Student: A phenylalanine sits in a loop at this site on a cadherin domain of human Cadherin-23, just past a proline and a leucine. How does the starting nanobody meet it?

The target is NSSEYSVAITELAQVGFALPLFIQVVDKDENLGLNSMFEVYLVGNNSHHFIISPTSVQGKADIRIRVAIPLDYETVDRYDFDLFANESVPDHVGYAKVKITLINENDNRPIF

The starting nanobody is QVQLQESGGGLVQPGGSLRLSCIASGRLSDIIAMGWFRQVPGKERTFVSGIVVENDSPYYVNSVKGRFTISRDRAKNTVYLQMNSLKPEDTAVYYCAAKDQYEESNYWGQGTQVTVSS

In silico complex, binder last:
Amino acid sequence: NSSEYSVAITELAQVGFALPLFIQVVDKDENLGLNSMFEVYLVGNNSHHFIISPTSVQGKADIRIRVAIPLDYETVDRYDFDLFANESVPDHVGYAKVKITLINENDNRPIF
Amino acid sequence: QVQLQESGGGLVQPGGSLRLSCIASGRLSDIIAMGWFRQVPGKERTFVSGIVVENDSPYYVNSVKGRFTISRDRAKNTVYLQMNSLKPEDTAVYYCAAKDQYEESNYWGQGTQVTVSS
Repeated sequence: NSSEYSVAITELAQVGFALPLFIQVVDKDENLGLNSMFEVYLVGNNSHHFIISPTSVQGKADIRIRVAIPLDYETVDRYDFDLFANESVPDHVGYAKVKITLINENDNRPIF
Repeated sequence: QVQLQESGGGLVQPGGSLRLSCIASGRLSDIIAMGWFRQVPGKERTFVSGIVVENDSPYYVNSVKGRFTISRDRAKNTVYLQMNSLKPEDTAVYYCAAKDQYEESNYWGQGTQVTVSS
């Protein structure tokens, strides 16, 4: 299954700010007993501008993407990432697209 | 701790409309997003729509864009999902969700059933 998440955030978001995105990793089998282990990671240009947690998941988790460095609309105004969730048994790889658009707050203010 | 209560589900014919409500209570100061997921039996819960708490910016999964509208009444701590042009494929249990800035897990409601069938 493919999913797409899109959100707009201000370029003024501080380092550590969690994106207001709902991303969930869940074991589809819903088996009794041990749940599967997933490795979760983010791929794309400028992915180091963000940090993802948790990156090792058992069963299910809500994934956080946080700002890792100060953002600058004039340098990068949008991000287009692939999010992978690889199960320990390699028959199951989860995938989502994560798109982040920056809002340029300075364009809306008068300059004197 | 956050509590979420959904309402507004029901049975409706294809092409019809429903409005879901989710009332949030408890410690809401760190909540940064609220939204809706849905679940068909035997399948994982999937994202439908979210709203950014800071500025009420909405976002949607592609399959519902143009048909569903998320909105929020800040005074009542209530999030709405207006569902128009409903299709049988929209049949599911709909769950309200809230994302806390610091916690690793989201908060979830109990769900409300939406059934689209002639």

Tutor: Counting sequentially along each chain, without antibody numbering, that is target Phe22, surrounded by binder Ala33, Phe37, Phe47, Ala97, Lys99 and Asn106. The binder's CDR3 loop also hydrogen-bonds along the target strand carrying Asp62, Arg64 and Arg66. Every structure here, and every gain, loss or tie, is computed rather than measured.

Student: Does the nanobody bind better with Tyr59Ile, Ala97Tyr and Asp100Gln?

Tutor: No, far worse, by prediction. Originally, Tyr59 contacts target Pro20 and Leu21, Ala97 touches Phe22, and the Asp100 backbone bonds to Arg64. Tyrosine at 97 might crowd Phe22, but this candidate has no reliable structure to check.

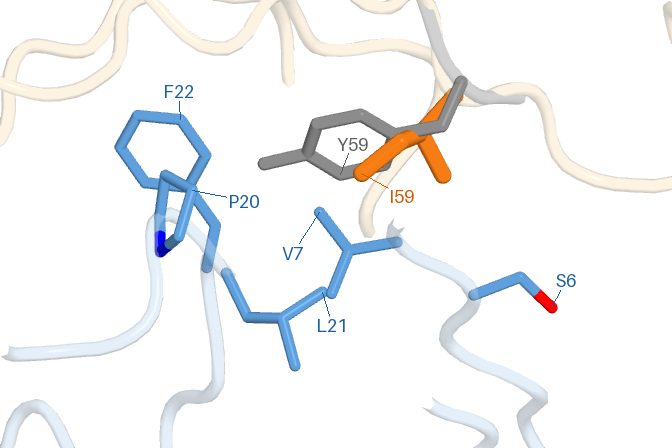
Tyr59Ile is overlaid on the earlier pose, old side chain gray and new orange, with target Pro20, Leu21 and Phe22 in blue. The close-ups each come from a single predicted structure, whose polar contacts are dashed; the text counts only contacts that most of the models share.

Student: What is the net effect of Ile32Tyr, Tyr59Thr and Tyr102Thr?

Tutor: A large predicted loss in binding. Ile32 in CDR1 rests against target Ala18 and Pro20, Tyr59 bonds to the Pro20 backbone, and Tyr102 only grazes Arg66. Where their replacements would sit is uncertain, so none can be singled out.

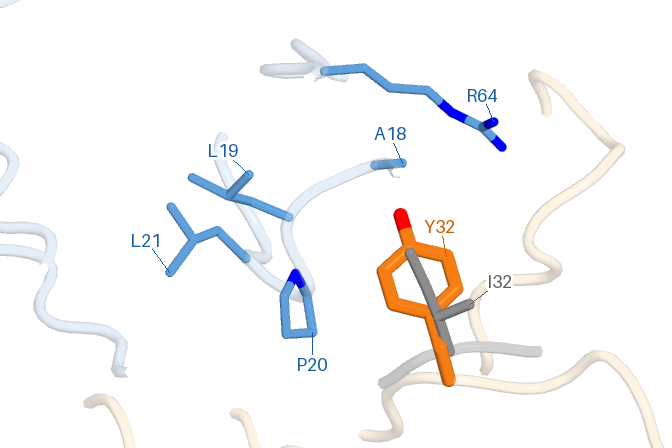
Ile32Tyr appears beside target Ala18, Leu19 and Pro20.

Student: Do Ala33Arg, Tyr59Glu and Tyr102Ile weaken or strengthen the association?

Tutor: They are predicted to weaken it greatly, leaving no convincing arrangement. Ala33 lies against target Pro20 and Phe22, a greasy spot that plausibly suits a long, charged arginine poorly, though the other changes may contribute.

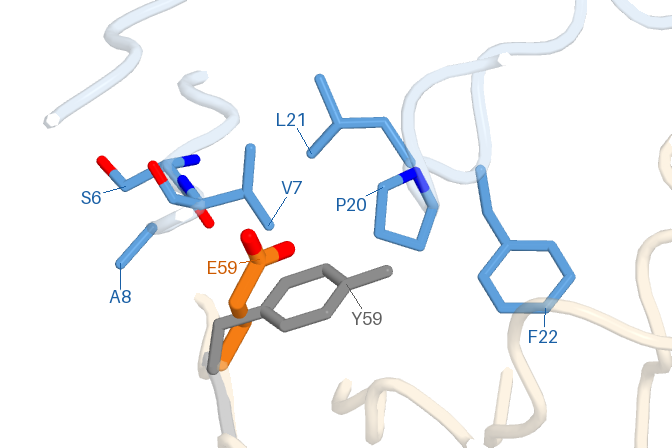
Tyr59Glu is overlaid near target Pro20 and Leu21.

Student: Would you expect Gly35Phe, Tyr59Asn and Lys99Val to loosen the hold?

Tutor: Yes, I expect it loosens sharply. Gly35 just reaches target Phe22, while Lys99 lies along Leu21 and Phe22. A new ring at 35 may lack room, but with three changes and no dependable model, that is a guess.

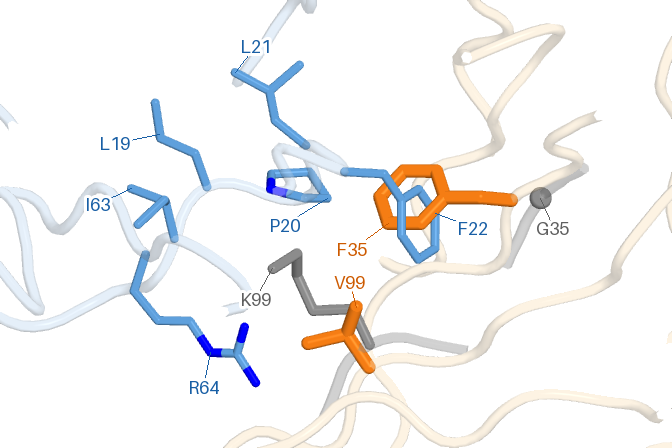
Lys99Val and Gly35Phe are overlaid near target Leu21, Phe22 and Arg64.

Student: How does Ile32Val change affinity?

Tutor: The prediction leaves it about unchanged, so the starting design remains the current lead. Valine keeps target Pro20 and trades Ala18 for Phe17. Elsewhere, binder Glu104 gains a salt bridge to Arg66, while Lys99 loses its hydrogen bond to the Leu21 backbone.

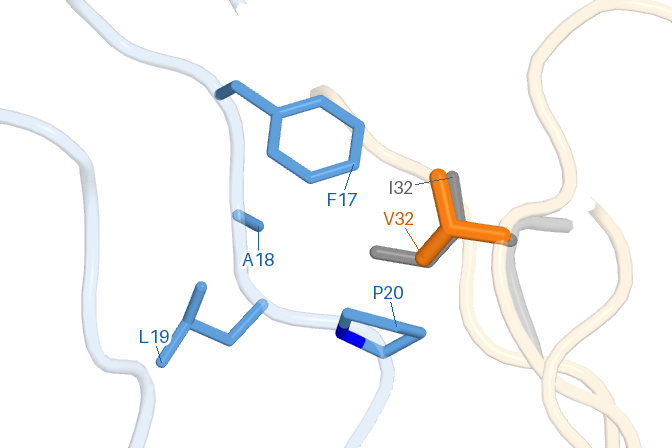
Ile32Val is shown with target Phe17, Ala18 and Pro20.

Student: How's binding affected by Lys99Ile?

Tutor: Positively, in the prediction, and this becomes the current lead. The CDR3 lysine bonds to the backbone of target Leu21 but puts positive charge near Arg64. Isoleucine gives up that bond and touches Pro20 as well as Leu21 and Phe22, while binder Phe37 picks up Gln24. Fuller hydrophobic packing probably helps, perhaps along with reduced repulsion.

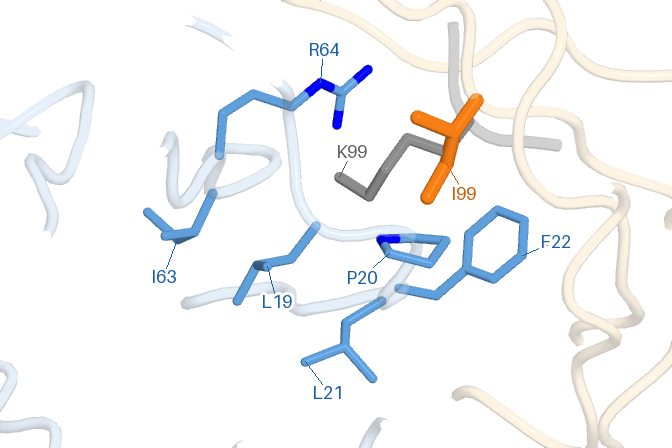
Lys99Ile appears among target Pro20, Leu21, Phe22 and Arg64.

Student: Does that lead bind better with Gln101Asn, Glu103Ala and Ser105His?

Tutor: Yes, it is predicted to, and all three carry forward. Asn101 keeps glutamine's contact with target Phe17 and its hydrogen bonds to Ala18 and Arg66. Ala103 keeps a backbone bond to Arg64, whereas His105 loses serine's and only brushes Asp62 and Arg64. These contacts don't explain the gain.

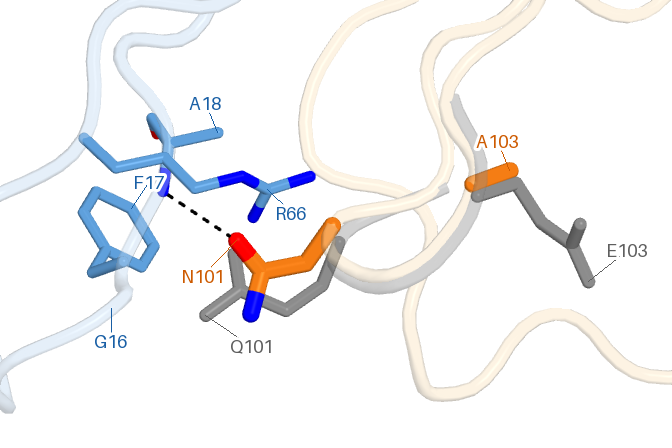
Gln101Asn and Glu103Ala are shown with target Phe17, Ala18 and Arg66.

Student: What is the net effect of Ile99Thr?

Tutor: A large loss in computed binding, with no trustworthy placement. Threonine is smaller and more polar, and probably cannot cover target Pro20, Leu21 and Phe22 as isoleucine does. Merely being uncharged at 99 seems insufficient.

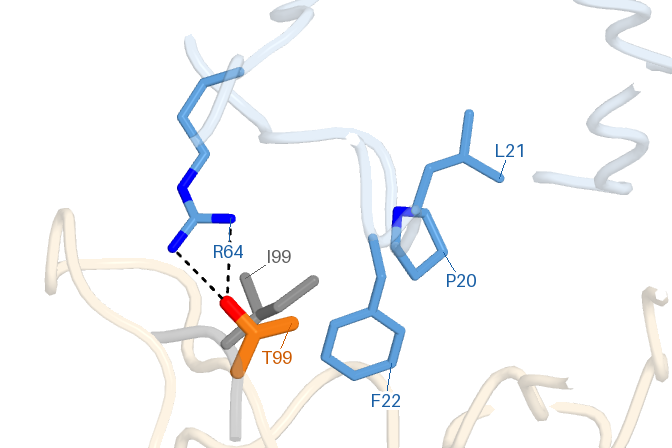
Ile99Thr appears beside target Pro20, Leu21 and Phe22.

Student: Does Val52Trp weaken or strengthen the association?

Tutor: It weakens it in the model. Valine in CDR2 touches target Pro20; tryptophan adds Ser6, Val7 and a hydrogen bond to the Pro20 backbone. However, binder Ile32 loses Phe17, Tyr59 loses Leu21, and Glu44 loses its salt bridge to Lys60. The bulky ring may shift the whole fit.

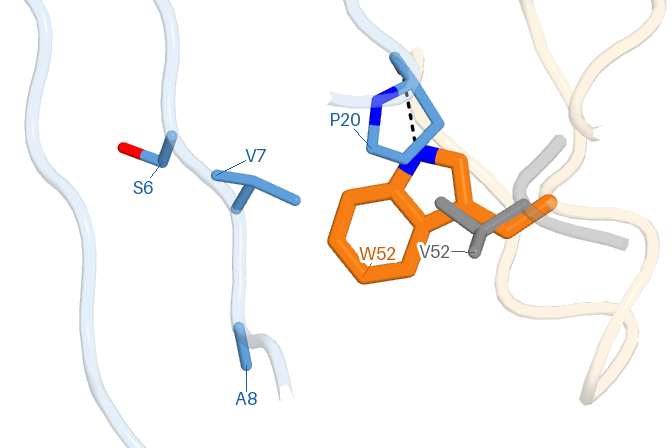
Val52Trp is shown with target Ser6, Val7 and Pro20.

Student: Would you expect Tyr59Ile alone to loosen the hold?

Tutor: No, the predicted hold is about the same, and the current lead keeps tyrosine. Isoleucine loses the bond to target Pro20 and only skims Ser6, Pro20 and Leu21. That bond looks dispensable, which suggests the first candidate suffers from its other changes, although the background differs.

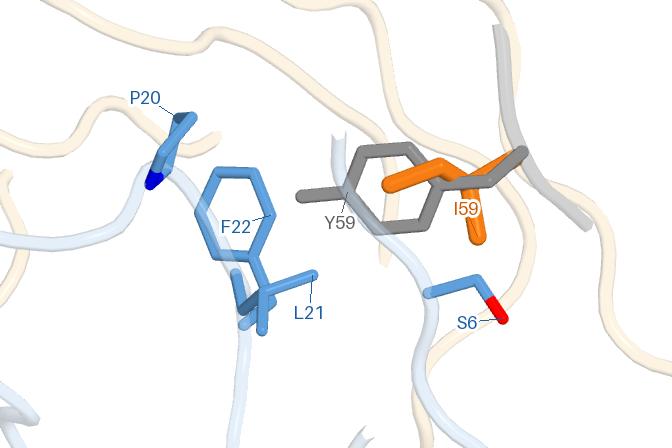
Tyr59Ile appears near target Ser6, Pro20 and Leu21.

Student: How do Ala33Met, Ala97Pro and Glu104Asp change affinity?

Tutor: They lower predicted affinity steeply. Both alanines touch target Phe22, and Glu104 reaches Ser53 and Arg66. Methionine could crowd the site, proline could distort the backbone, and aspartate could fall short, but no clear structure emerges to decide among these.

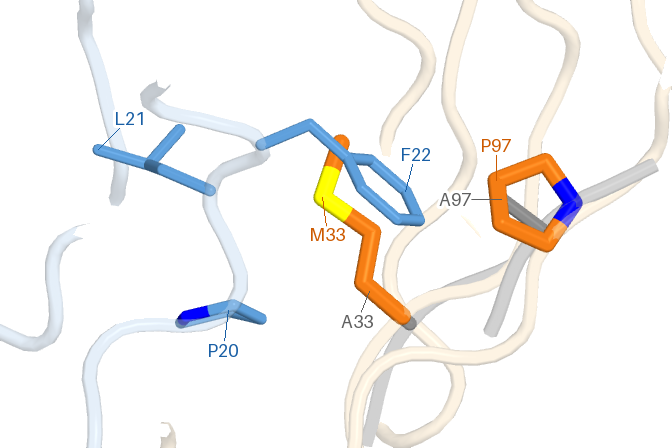
Ala33Met and Ala97Pro are overlaid near target Pro20 and Phe22.

Student: How's binding affected by Ile99Phe, Asn101Ile and Asn106Tyr?

Tutor: Very negatively, as computed, and the new contacts are unresolved. In the current lead, Ile99 and Asn106 both touch target Phe22, Asn106 hydrogen-bonds to Asp62 and Arg64, and Asn101 bonds to Ala18. Two added rings may overfill the space, and replacing the asparagines may cost polar bonds.

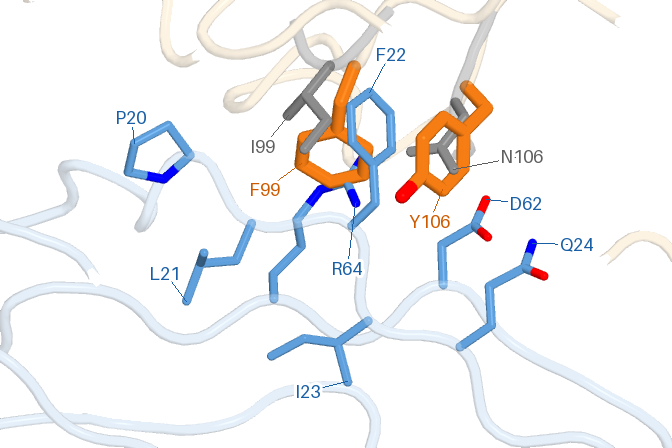
Ile99Phe and Asn106Tyr are overlaid near target Phe22, Asp62 and Arg64.

Student: Does the current lead bind better with Ile32Val?

Tutor: No, it is again predicted to bind about the same, so isoleucine stays. Valine holds on to target Phe17 and Pro20 and drops Ala18, a contact that apparently matters little.

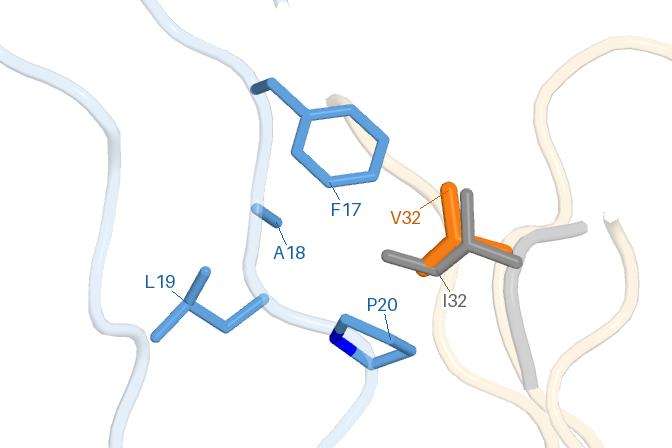
Ile32Val appears beside target Phe17, Ala18 and Pro20.

Student: What is the net effect of Gly50Arg, Ala103Val and Glu104Val?

Tutor: A large loss in expected binding, without a credible pose. Gly50 sits at the edge of target Phe22, where arginine may not fit, and valine cannot reproduce Glu104's salt bridge to Arg66. Ala103 bonds to Arg64 through its backbone, so that change is harder to judge.

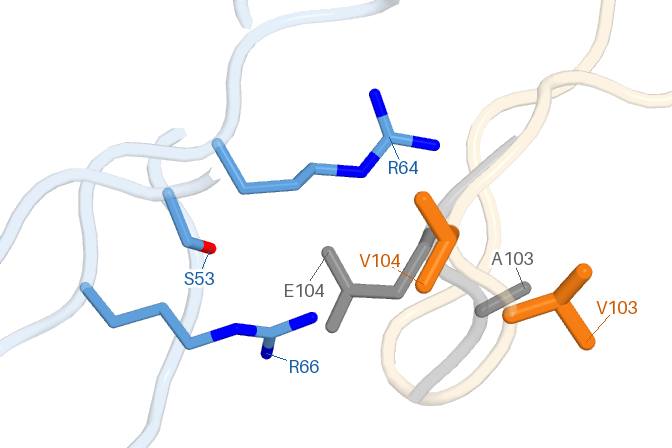
Glu104Val and Ala103Val are overlaid near target Ser53, Arg64 and Arg66.

Student: Does Ala33Val weaken or strengthen the association?

Tutor: It greatly weakens the predicted association, and the binder no longer docks convincingly. Alanine nestles against target Pro20 and Phe22, and valine adds just two methyl groups. I infer a tight space, consistent with the candidates carrying arginine or methionine there.

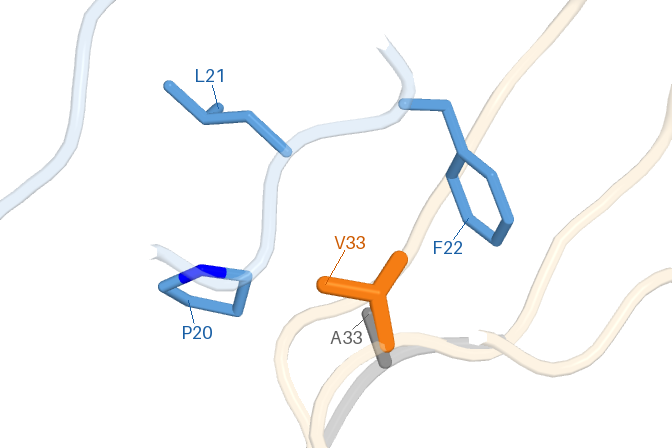
Ala33Val is overlaid near target Pro20, Leu21 and Phe22.

Student: Would you expect Asn101Gly to loosen the hold?

Tutor: Yes, the modelled hold loosens. Glycine still bonds to target Ala18 and Arg66 through its backbone, but loses the contact with Phe17. Binder Ala103 gains a backbone bond to Arg66, while Asn106 loses one to Asp62. Less packing and a floppier loop are plausible causes.

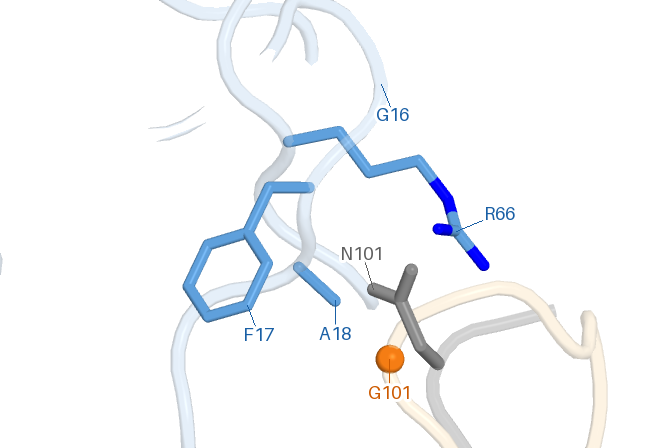
Asn101Gly is shown with target Phe17, Ala18 and Arg66.

Student: Which design comes out best overall?

Tutor: The one carrying Lys99Ile, Gln101Asn, Glu103Ala and Ser105His. It is predicted to bind far better than the start, with moderate confidence in its interface.

Its sequence is QVQLQESGGGLVQPGGSLRLSCIASGRLSDIIAMGWFRQVPGKERTFVSGIVVENDSPYYVNSVKGRFTISRDRAKNTVYLQMNSLKPEDTAVYYCAAIDNYAEHNYWGQGTQVTVSS

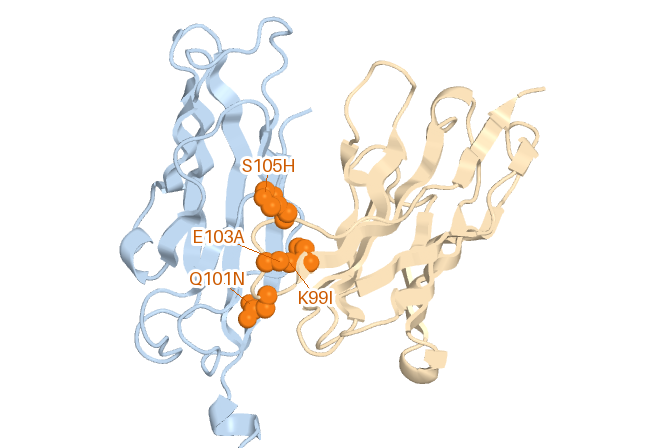
The whole final complex shows the target in pale blue and the binder in pale orange, with changed side chains as orange spheres.

Student: So what does this target want from a binder?

Tutor: The predictions favor a snug hydrophobic cradle for target Pro20, Leu21 and Phe22: isoleucine at binder position 99, a small alanine at 33 and a modest valine at 52, alongside Phe37, Phe47 and Ala97. They also favor a CDR3 that bonds along target Asp62, Arg64 and Arg66, with Asn101 reaching Phe17. Binder Glu104 and Asn106 supply a salt bridge and hydrogen bonds there, though neither is changed on its own.

Position 32 tolerates valine, and 59 tolerates isoleucine. The predictions argue against extra bulk at 33, tryptophan at 52, lysine or threonine at 99, and glycine at 101. Large side chains at 35, 50 and 97 also look risky, but that evidence comes only from combined changes.